The target was the glutaredoxin-like protein of Oceanobacillus.

Target sequence: MSKNNVWVYISEDNKDCERVLNLLDKKNVPYEVKNVTKHPENKKEMQKHGIYGTPATFIGDENNLILGYQEEKLNLMLGVLDKNYLLNTDADPDA

Starting nanobody, numbered sequentially along its chain: EVQLVESGGGVVQPGGSLRLSCVASRIISSLIYMAWYRQTPGNQRDWLATISSSGRTNYADSVKGRFTVSRDNAKNTVYLQMNSLRPEDTALYYCRDKTYGYWGQGTLVTVSS

The two are predicted to dock like this:
Amino acid sequence: MSKNNVWVYISEDNKDCERVLNLLDKKNVPYEVKNVTKHPENKKEMQKHGIYGTPATFIGDENNLILGYQEEKLNLMLGVLDKNYLLNTDADPDA
Amino acid sequence: EVQLVESGGGVVQPGGSLRLSCVASRIISSLIYMAWYRQTPGNQRDWLATISSSGRTNYADSVKGRFTVSRDNAKNTVYLQMNSLRPEDTALYYCRDKTYGYWGQGTLVTVSS
Repeated sequence: MSKNNVWVYISEDNKDCERVLNLLDKKNVPYEVKNVTKHPENKKEMQKHGIYGTPATFIGDENNLILGYQEEKLNLMLGVLDKNYLLNTDADPDA
Repeated sequence: EVQLVESGGGVVQPGGSLRLSCVASRIISSLIYMAWYRQTPGNQRDWLATISSSGRTNYADSVKGRFTVSRDNAKNTVYLQMNSLRPEDTALYYCRDKTYGYWGQGTLVTVSS
């Protein structure tokens, strides 16, 4: 699986879902949208992860989950992904 | 299934204006979280602007002040007014339904002298 894969479970008429998607767009992060209001298969998938509320944002893989609109955590996780890539390439003492 | 169809693209001189339209094939008035993106060959789609169902808008810094997104719910249509166009605005422009994740097919805008 790609470590840069981002997907978000969202519901209709949820302002926090809007806020997460806006943050991802402003950061120009590609993401997949999984609407749970009109797609019961997405709701079942989310609930199998033990998640019963939206938004639920996965960053990189299914182990990196952020529930709700947590701006600082979202910025940190998205920035840490980019920073860790840069640090790993720049901080290699053999490079 | 919802289909989105962009139109209004074309060739325009630098400094010119174009108005893009995105028409939904089904009624979307009970949604909607719509956005515009653009893409040049070999690159990812870049986000440009978002409009919510309440009419609240957000813009990328690269287009703020030059582009305006608007909507007409009676026509199931979202617009992108593009002013002061520059050669770097040349791209394939897409609308997206962010509530369900649908993409349009794109409309080409070419800005050349």

All structures and binding effects described here came from prediction rather than measurement.

The first candidate, N58D+K98A, was predicted to be affinity-enhancing and became the incumbent. In CDR2, N58 had only brushed target N22, whereas D58 lay against target K26 and formed a salt bridge with it. In CDR3, alanine gave up the contact of K98 with target L21 and its salt bridge to target D25. Binder Y33 gained hydrogen bonds to the backbone of target L21 and N22, while binder Y37 lost one to target Y31. The new charge pair and the better-seated Y33 may both have helped, but neither substitution was tested alone.

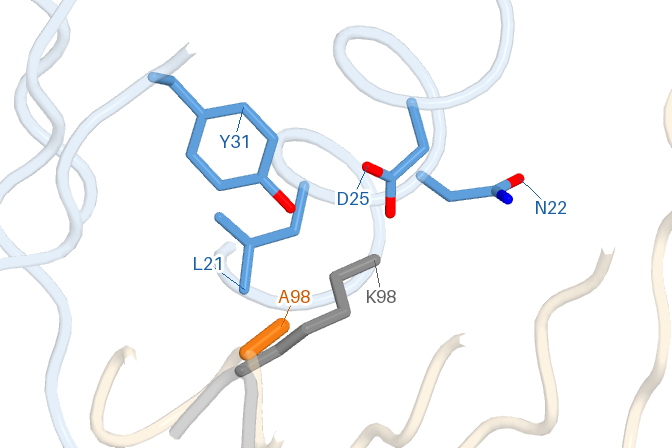
K98A near target L21, N22, D25 and Y31, with the old side chain gray, the new one orange and target residues blue. In every panel, a dashed line is a polar contact in that particular model; the text counts only contacts that most of the models share.

The Y33N+T99I variant was modelled as a much weaker binder than the incumbent. Y33, in CDR1, had covered target E18, L21 and N22 and hydrogen-bonded to this helix, including at D25. The smaller asparagine reached only E18. Isoleucine at CDR3 position 99 touched the target as lightly as threonine had, so losing the tyrosine seemed the likelier cause.

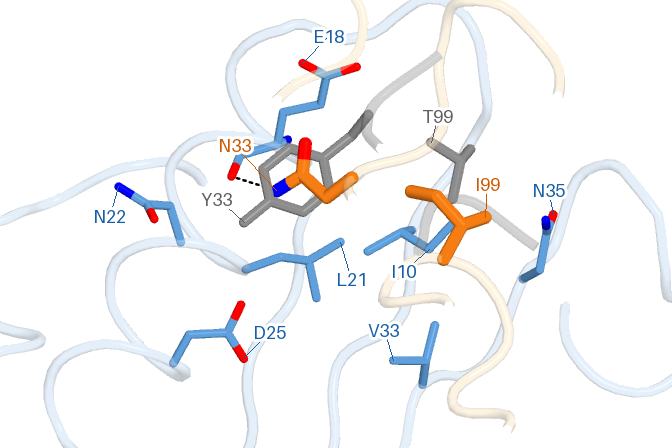
Y33N+T99I with target I10, E18, L21, N22, D25, V33 and N35.

With A98F+T99A, the nanobody was expected to bind far less avidly than the incumbent. Both original CDR3 residues had made only glancing contacts, including with target V33. The variant could not be placed reliably, and the contacts left the loss unexplained.

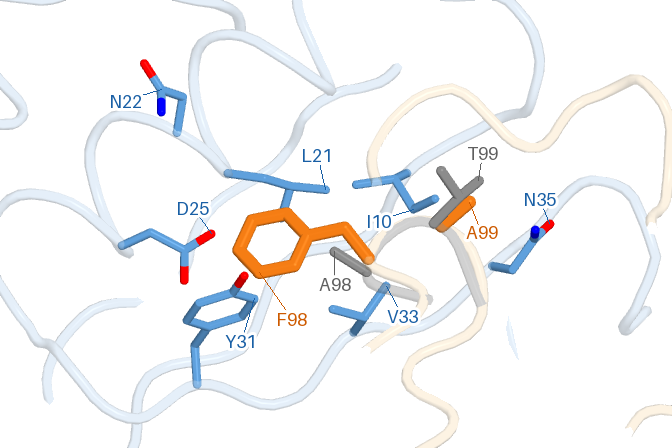
A98F+T99A laid onto the earlier design's pose, near target L21, Y31, V33 and N35.

The prediction for S30R+S53H was reduced affinity. Arginine at CDR1 position 30 turned a faint contact with target D13 into a salt bridge. However, S53 in CDR2 had hydrogen-bonded to target E18 through both backbone and side chain, and histidine kept neither bond. That loss apparently outweighed the added charge pair.

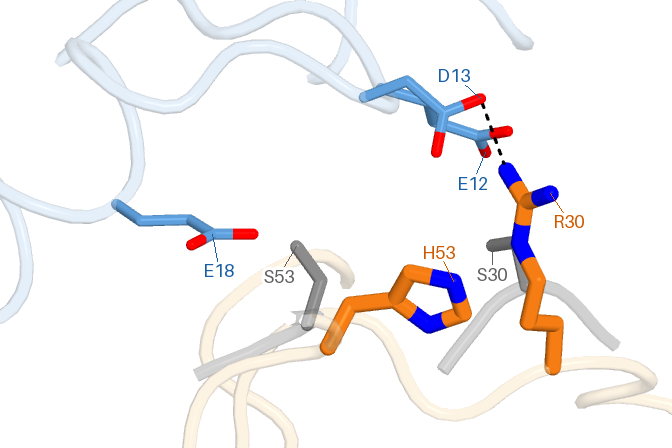
S30R+S53H near target E12, D13 and E18, with the old binder laid onto the new pose.

The Y33F+S53T candidate was computed to be a far weaker binder than the incumbent. Lacking the tyrosine hydroxyl, F33 made no hydrogen bonds and retained only the contact with target L21. T53 kept a hydroxyl but lost the bonds to target E18, perhaps because its extra methyl group fitted poorly. Both changes were conservative, yet both removed polar links to the target helix.

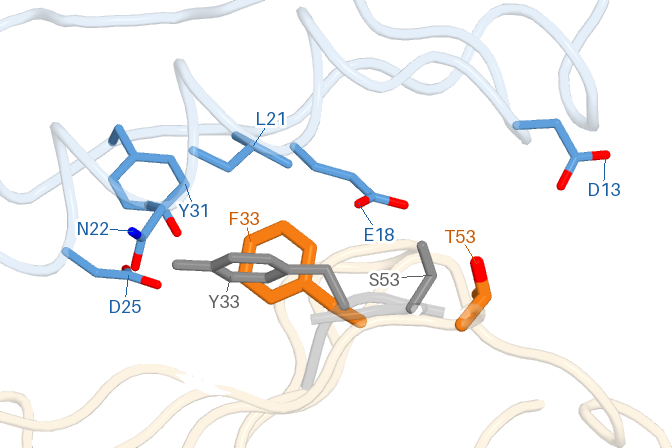
Y33F+S53T with target E18, L21, N22 and D25.

A binder carrying D58S+Y100F was predicted to hold the target much less avidly than the incumbent. Serine removed the charge that had paired with target K26, and phenylalanine removed the hydroxyl of a CDR3 tyrosine resting on target K38. No dependable pose emerged to show which mattered more.

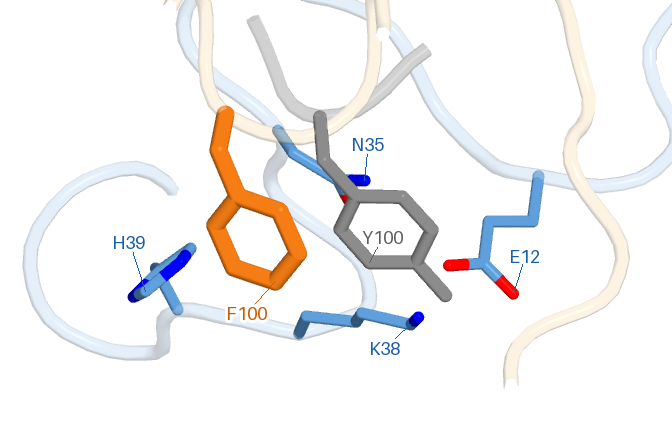
Y100F near target E12, N35, K38 and H39.

S53Y+D58Q was predicted to be strongly affinity-reducing. It put a bulky ring where serine had bonded to target E18, and a neutral amide where aspartate had paired with target K26. The binding mode was uncertain, but disturbing both CDR2 anchors was a plausible cause.

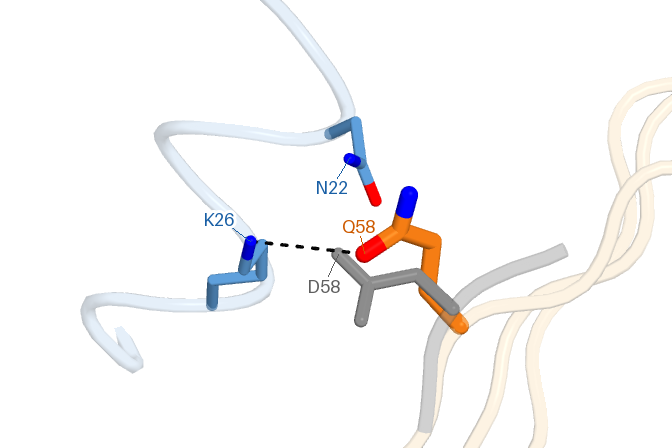
D58Q beside target N22 and K26.

The Y33F+D58S variant was also modelled as a much weaker binder than the incumbent. It lacked both the hydroxyl that had bonded to the target helix and the carboxylate that had met target K26, and it had no reliable pose. Each substitution had already appeared in an unfavorable pair.

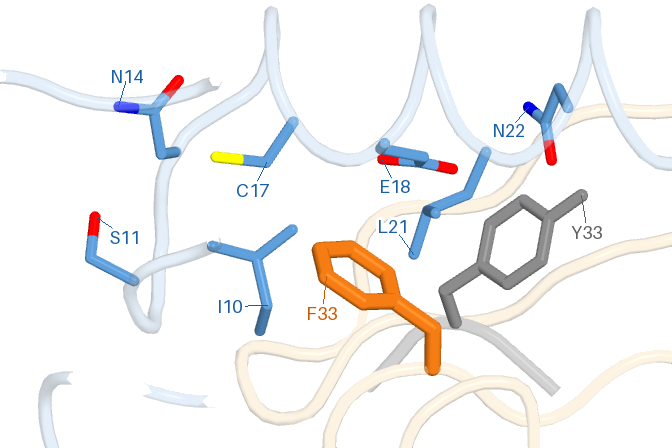
Y33F among target C17, E18, L21 and N22.

With T50Y+Y100E, binding was expected to be far less avid than the incumbent's. In CDR2, T50 had lightly touched target N22 and D25, whereas Y50 hydrogen-bonded to target E18. E100 exchanged the tyrosine's contact with target K38 for a hydrogen bond to target H39. The pose shifted, and binder Y33 and S53 both lost contacts with E18, suggesting that the new bonds came at the expense of the established fit.

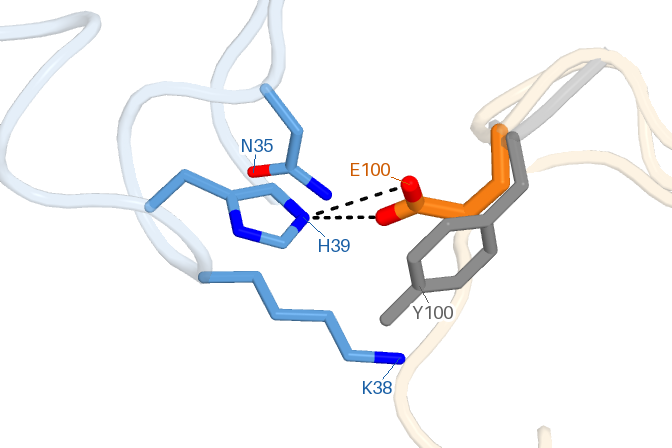
Y100E near target N35, K38 and H39, with the old binder laid onto the new pose.

For S52I+D58G, the prediction was a large fall in affinity. Isoleucine added nonpolar bulk to CDR2 where serine had grazed target E18, and glycine removed the side chain that had paired with target K26. Either could have been responsible, as the complex could not be modelled with confidence.

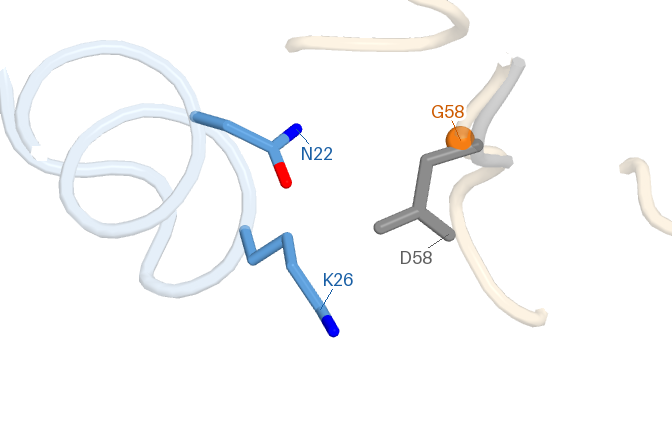
D58G laid onto the earlier design's pose, beside target N22 and K26.

The T50V+T99I variant was computed to be a far weaker binder than the incumbent. V50 remained at the margin of target N22, and I99 settled against target I10. Meanwhile, binder S53 lost its bonds to target E18, and binder Y33 its bond to the backbone of target L21. The added hydrophobic contact seemed poor compensation for a looser hold on the helix.

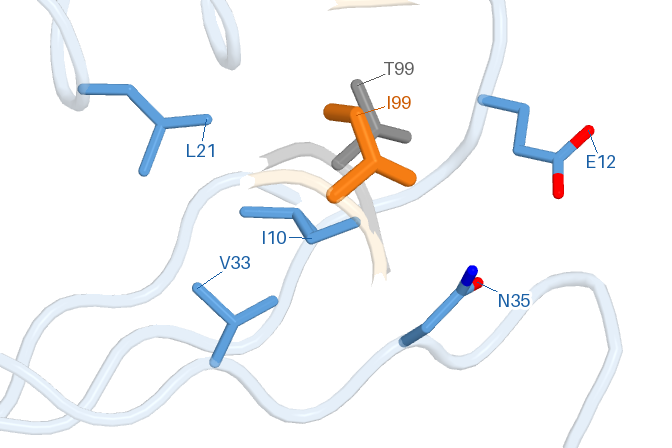
T99I with target I10, E12, L21, V33 and N35.

A nanobody with T50I+Y100I was expected to bind much less avidly than the incumbent. Branched hydrocarbon replaced polar groups near target N22 and D25 and at target K38. Such surroundings may suit isoleucine poorly, although there was no trustworthy pose to support this.

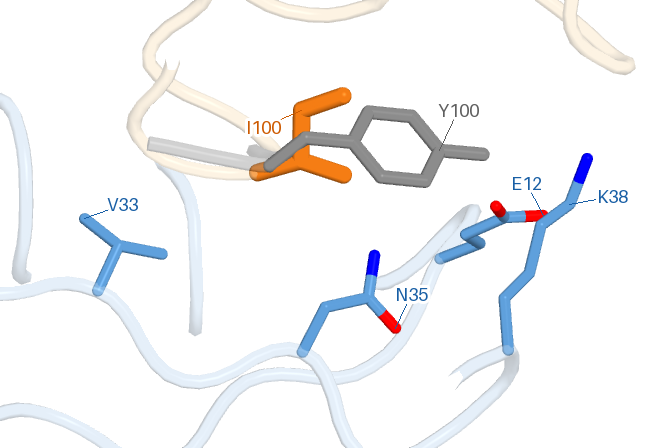
Y100I laid onto the earlier design's pose, near target E12, V33, N35 and K38.

I32K+Y100N was predicted to enhance affinity, and this candidate became the incumbent. I32, in CDR1, had made no lasting target contact, whereas K32 formed a salt bridge with D13 on an acidic target loop. N100 only skimmed target E12, N35 and K38. Framework Y37 gained contact with target D25, and binder Y33 lost its bond to the backbone of target L21. The salt bridge was the most evident gain, though its effect was not isolated.

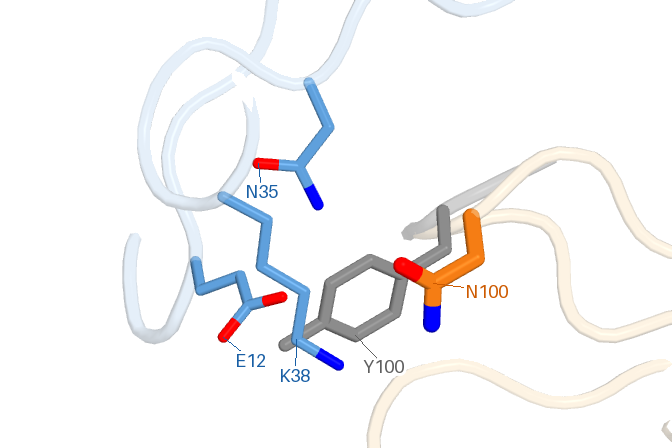
Y100N near target E12, N35 and K38.

The A98K+T99L variant was predicted to differ little from the incumbent in binding and was not carried forward. The restored K98 lay against target L21, hydrogen-bonded to target N22 and formed a salt bridge with target D25, while binder Y33 lost bonds to those last two residues. Lysine and tyrosine may therefore have competed for the same partners. L99 added contact with target I10 and kept the threonine's contact with target E12 and backbone bond to target N35.

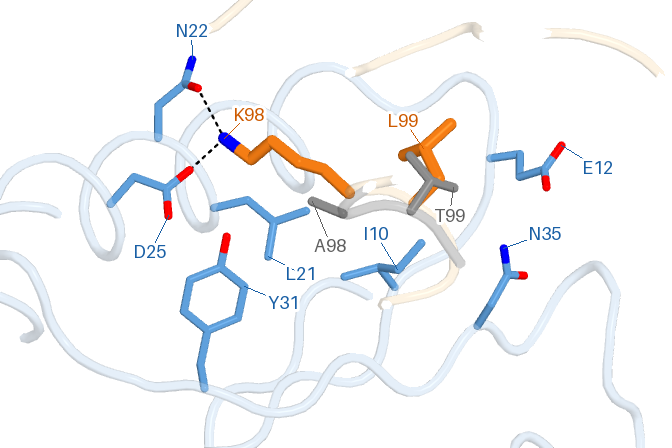
A98K+T99L with target I10, E12, L21, N22, D25 and N35.

With Y33R+R96S, the binder was expected to engage the target far less avidly than the incumbent. R33 still touched target E18 and L21, bonded to target N22 and formed a salt bridge with target D25, but covered less of the helix than tyrosine had. In CDR3, S96 lost the arginine's slight contacts with target Y31 and V33. A flexible charged chain may have been a poor replacement for the ring, although R96S could also have contributed.

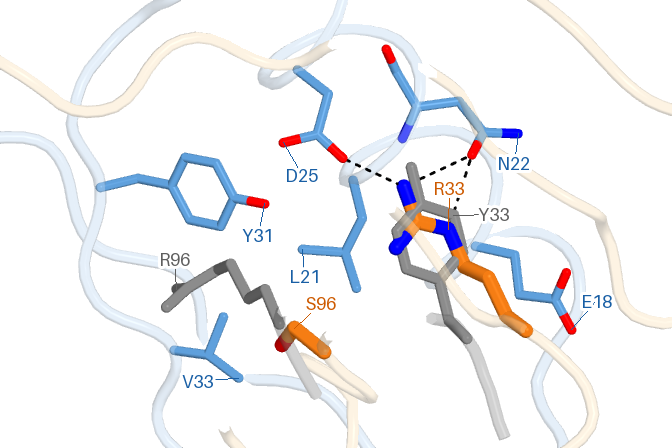
Y33R+R96S with target E18, L21, N22, D25, Y31 and V33.

S53Y+T99H was computed to be strongly affinity-reducing. Y53 lost the serine's bonds to target E18 and found no steady partner, while H99 kept the threonine's contacts and added target I10. Binder K32 and R56 gained salt bridges to target E12 and E18, respectively, but binder Y33 lost hydrogen bonds to target N22 and D25. Once more, extra charge pairs did not appear to offset a disturbed fit on the helix.

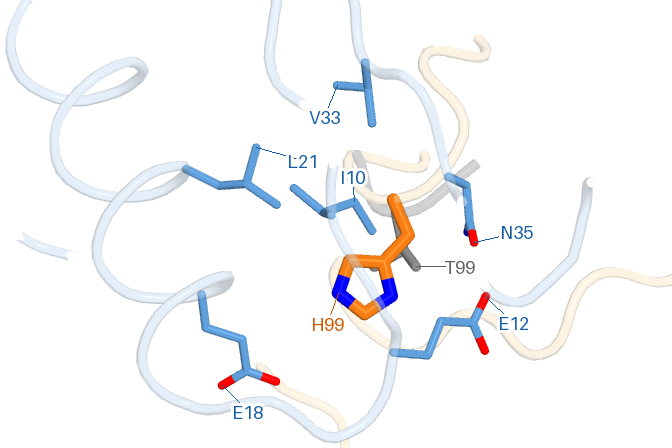
T99H with target I10, E12, E18, L21, V33 and N35.

The best design overall carried I32K+N58D+K98A+Y100N. It was predicted to bind far better than the starting nanobody, with a moderately confident interface.

Final sequence: EVQLVESGGGVVQPGGSLRLSCVASRIISSLKYMAWYRQTPGNQRDWLATISSSGRTDYADSVKGRFTVSRDNAKNTVYLQMNSLRPEDTALYYCRDATNGYWGQGTLVTVSS

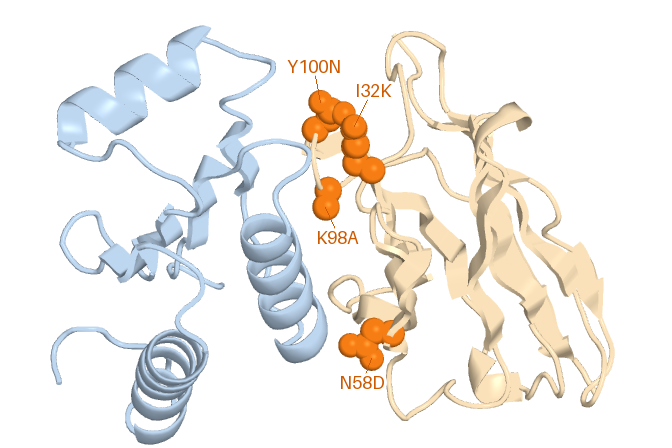
The whole final complex, with the target pale blue, the binder pale orange and side chains differing from the start as orange spheres.

Taken together, the predictions favored a binder built around the target helix from E18 to K26. Binder position 33 was best served by tyrosine, offering a ring to cover the helix and a hydroxyl for target N22 and D25, and position 53 by a small serine bonded to target E18. Complementary charges flanked this core, with binder D58 at target K26 and binder K32 at target D13. Framework Y37, Q44 and W47 held the target's D25 to N28 stretch, and the backbone of binder T99 bonded to target N35. Small residues sufficed at binder positions 98 and 100.

The predictions disfavored replacing binder Y33 or D58, enlarging S53, and making T50 bulkier or nonpolar, as well as adding contacts that loosened the hold on the helix. Because every substitution was tested in a pair, these preferences remained inferences about individual positions.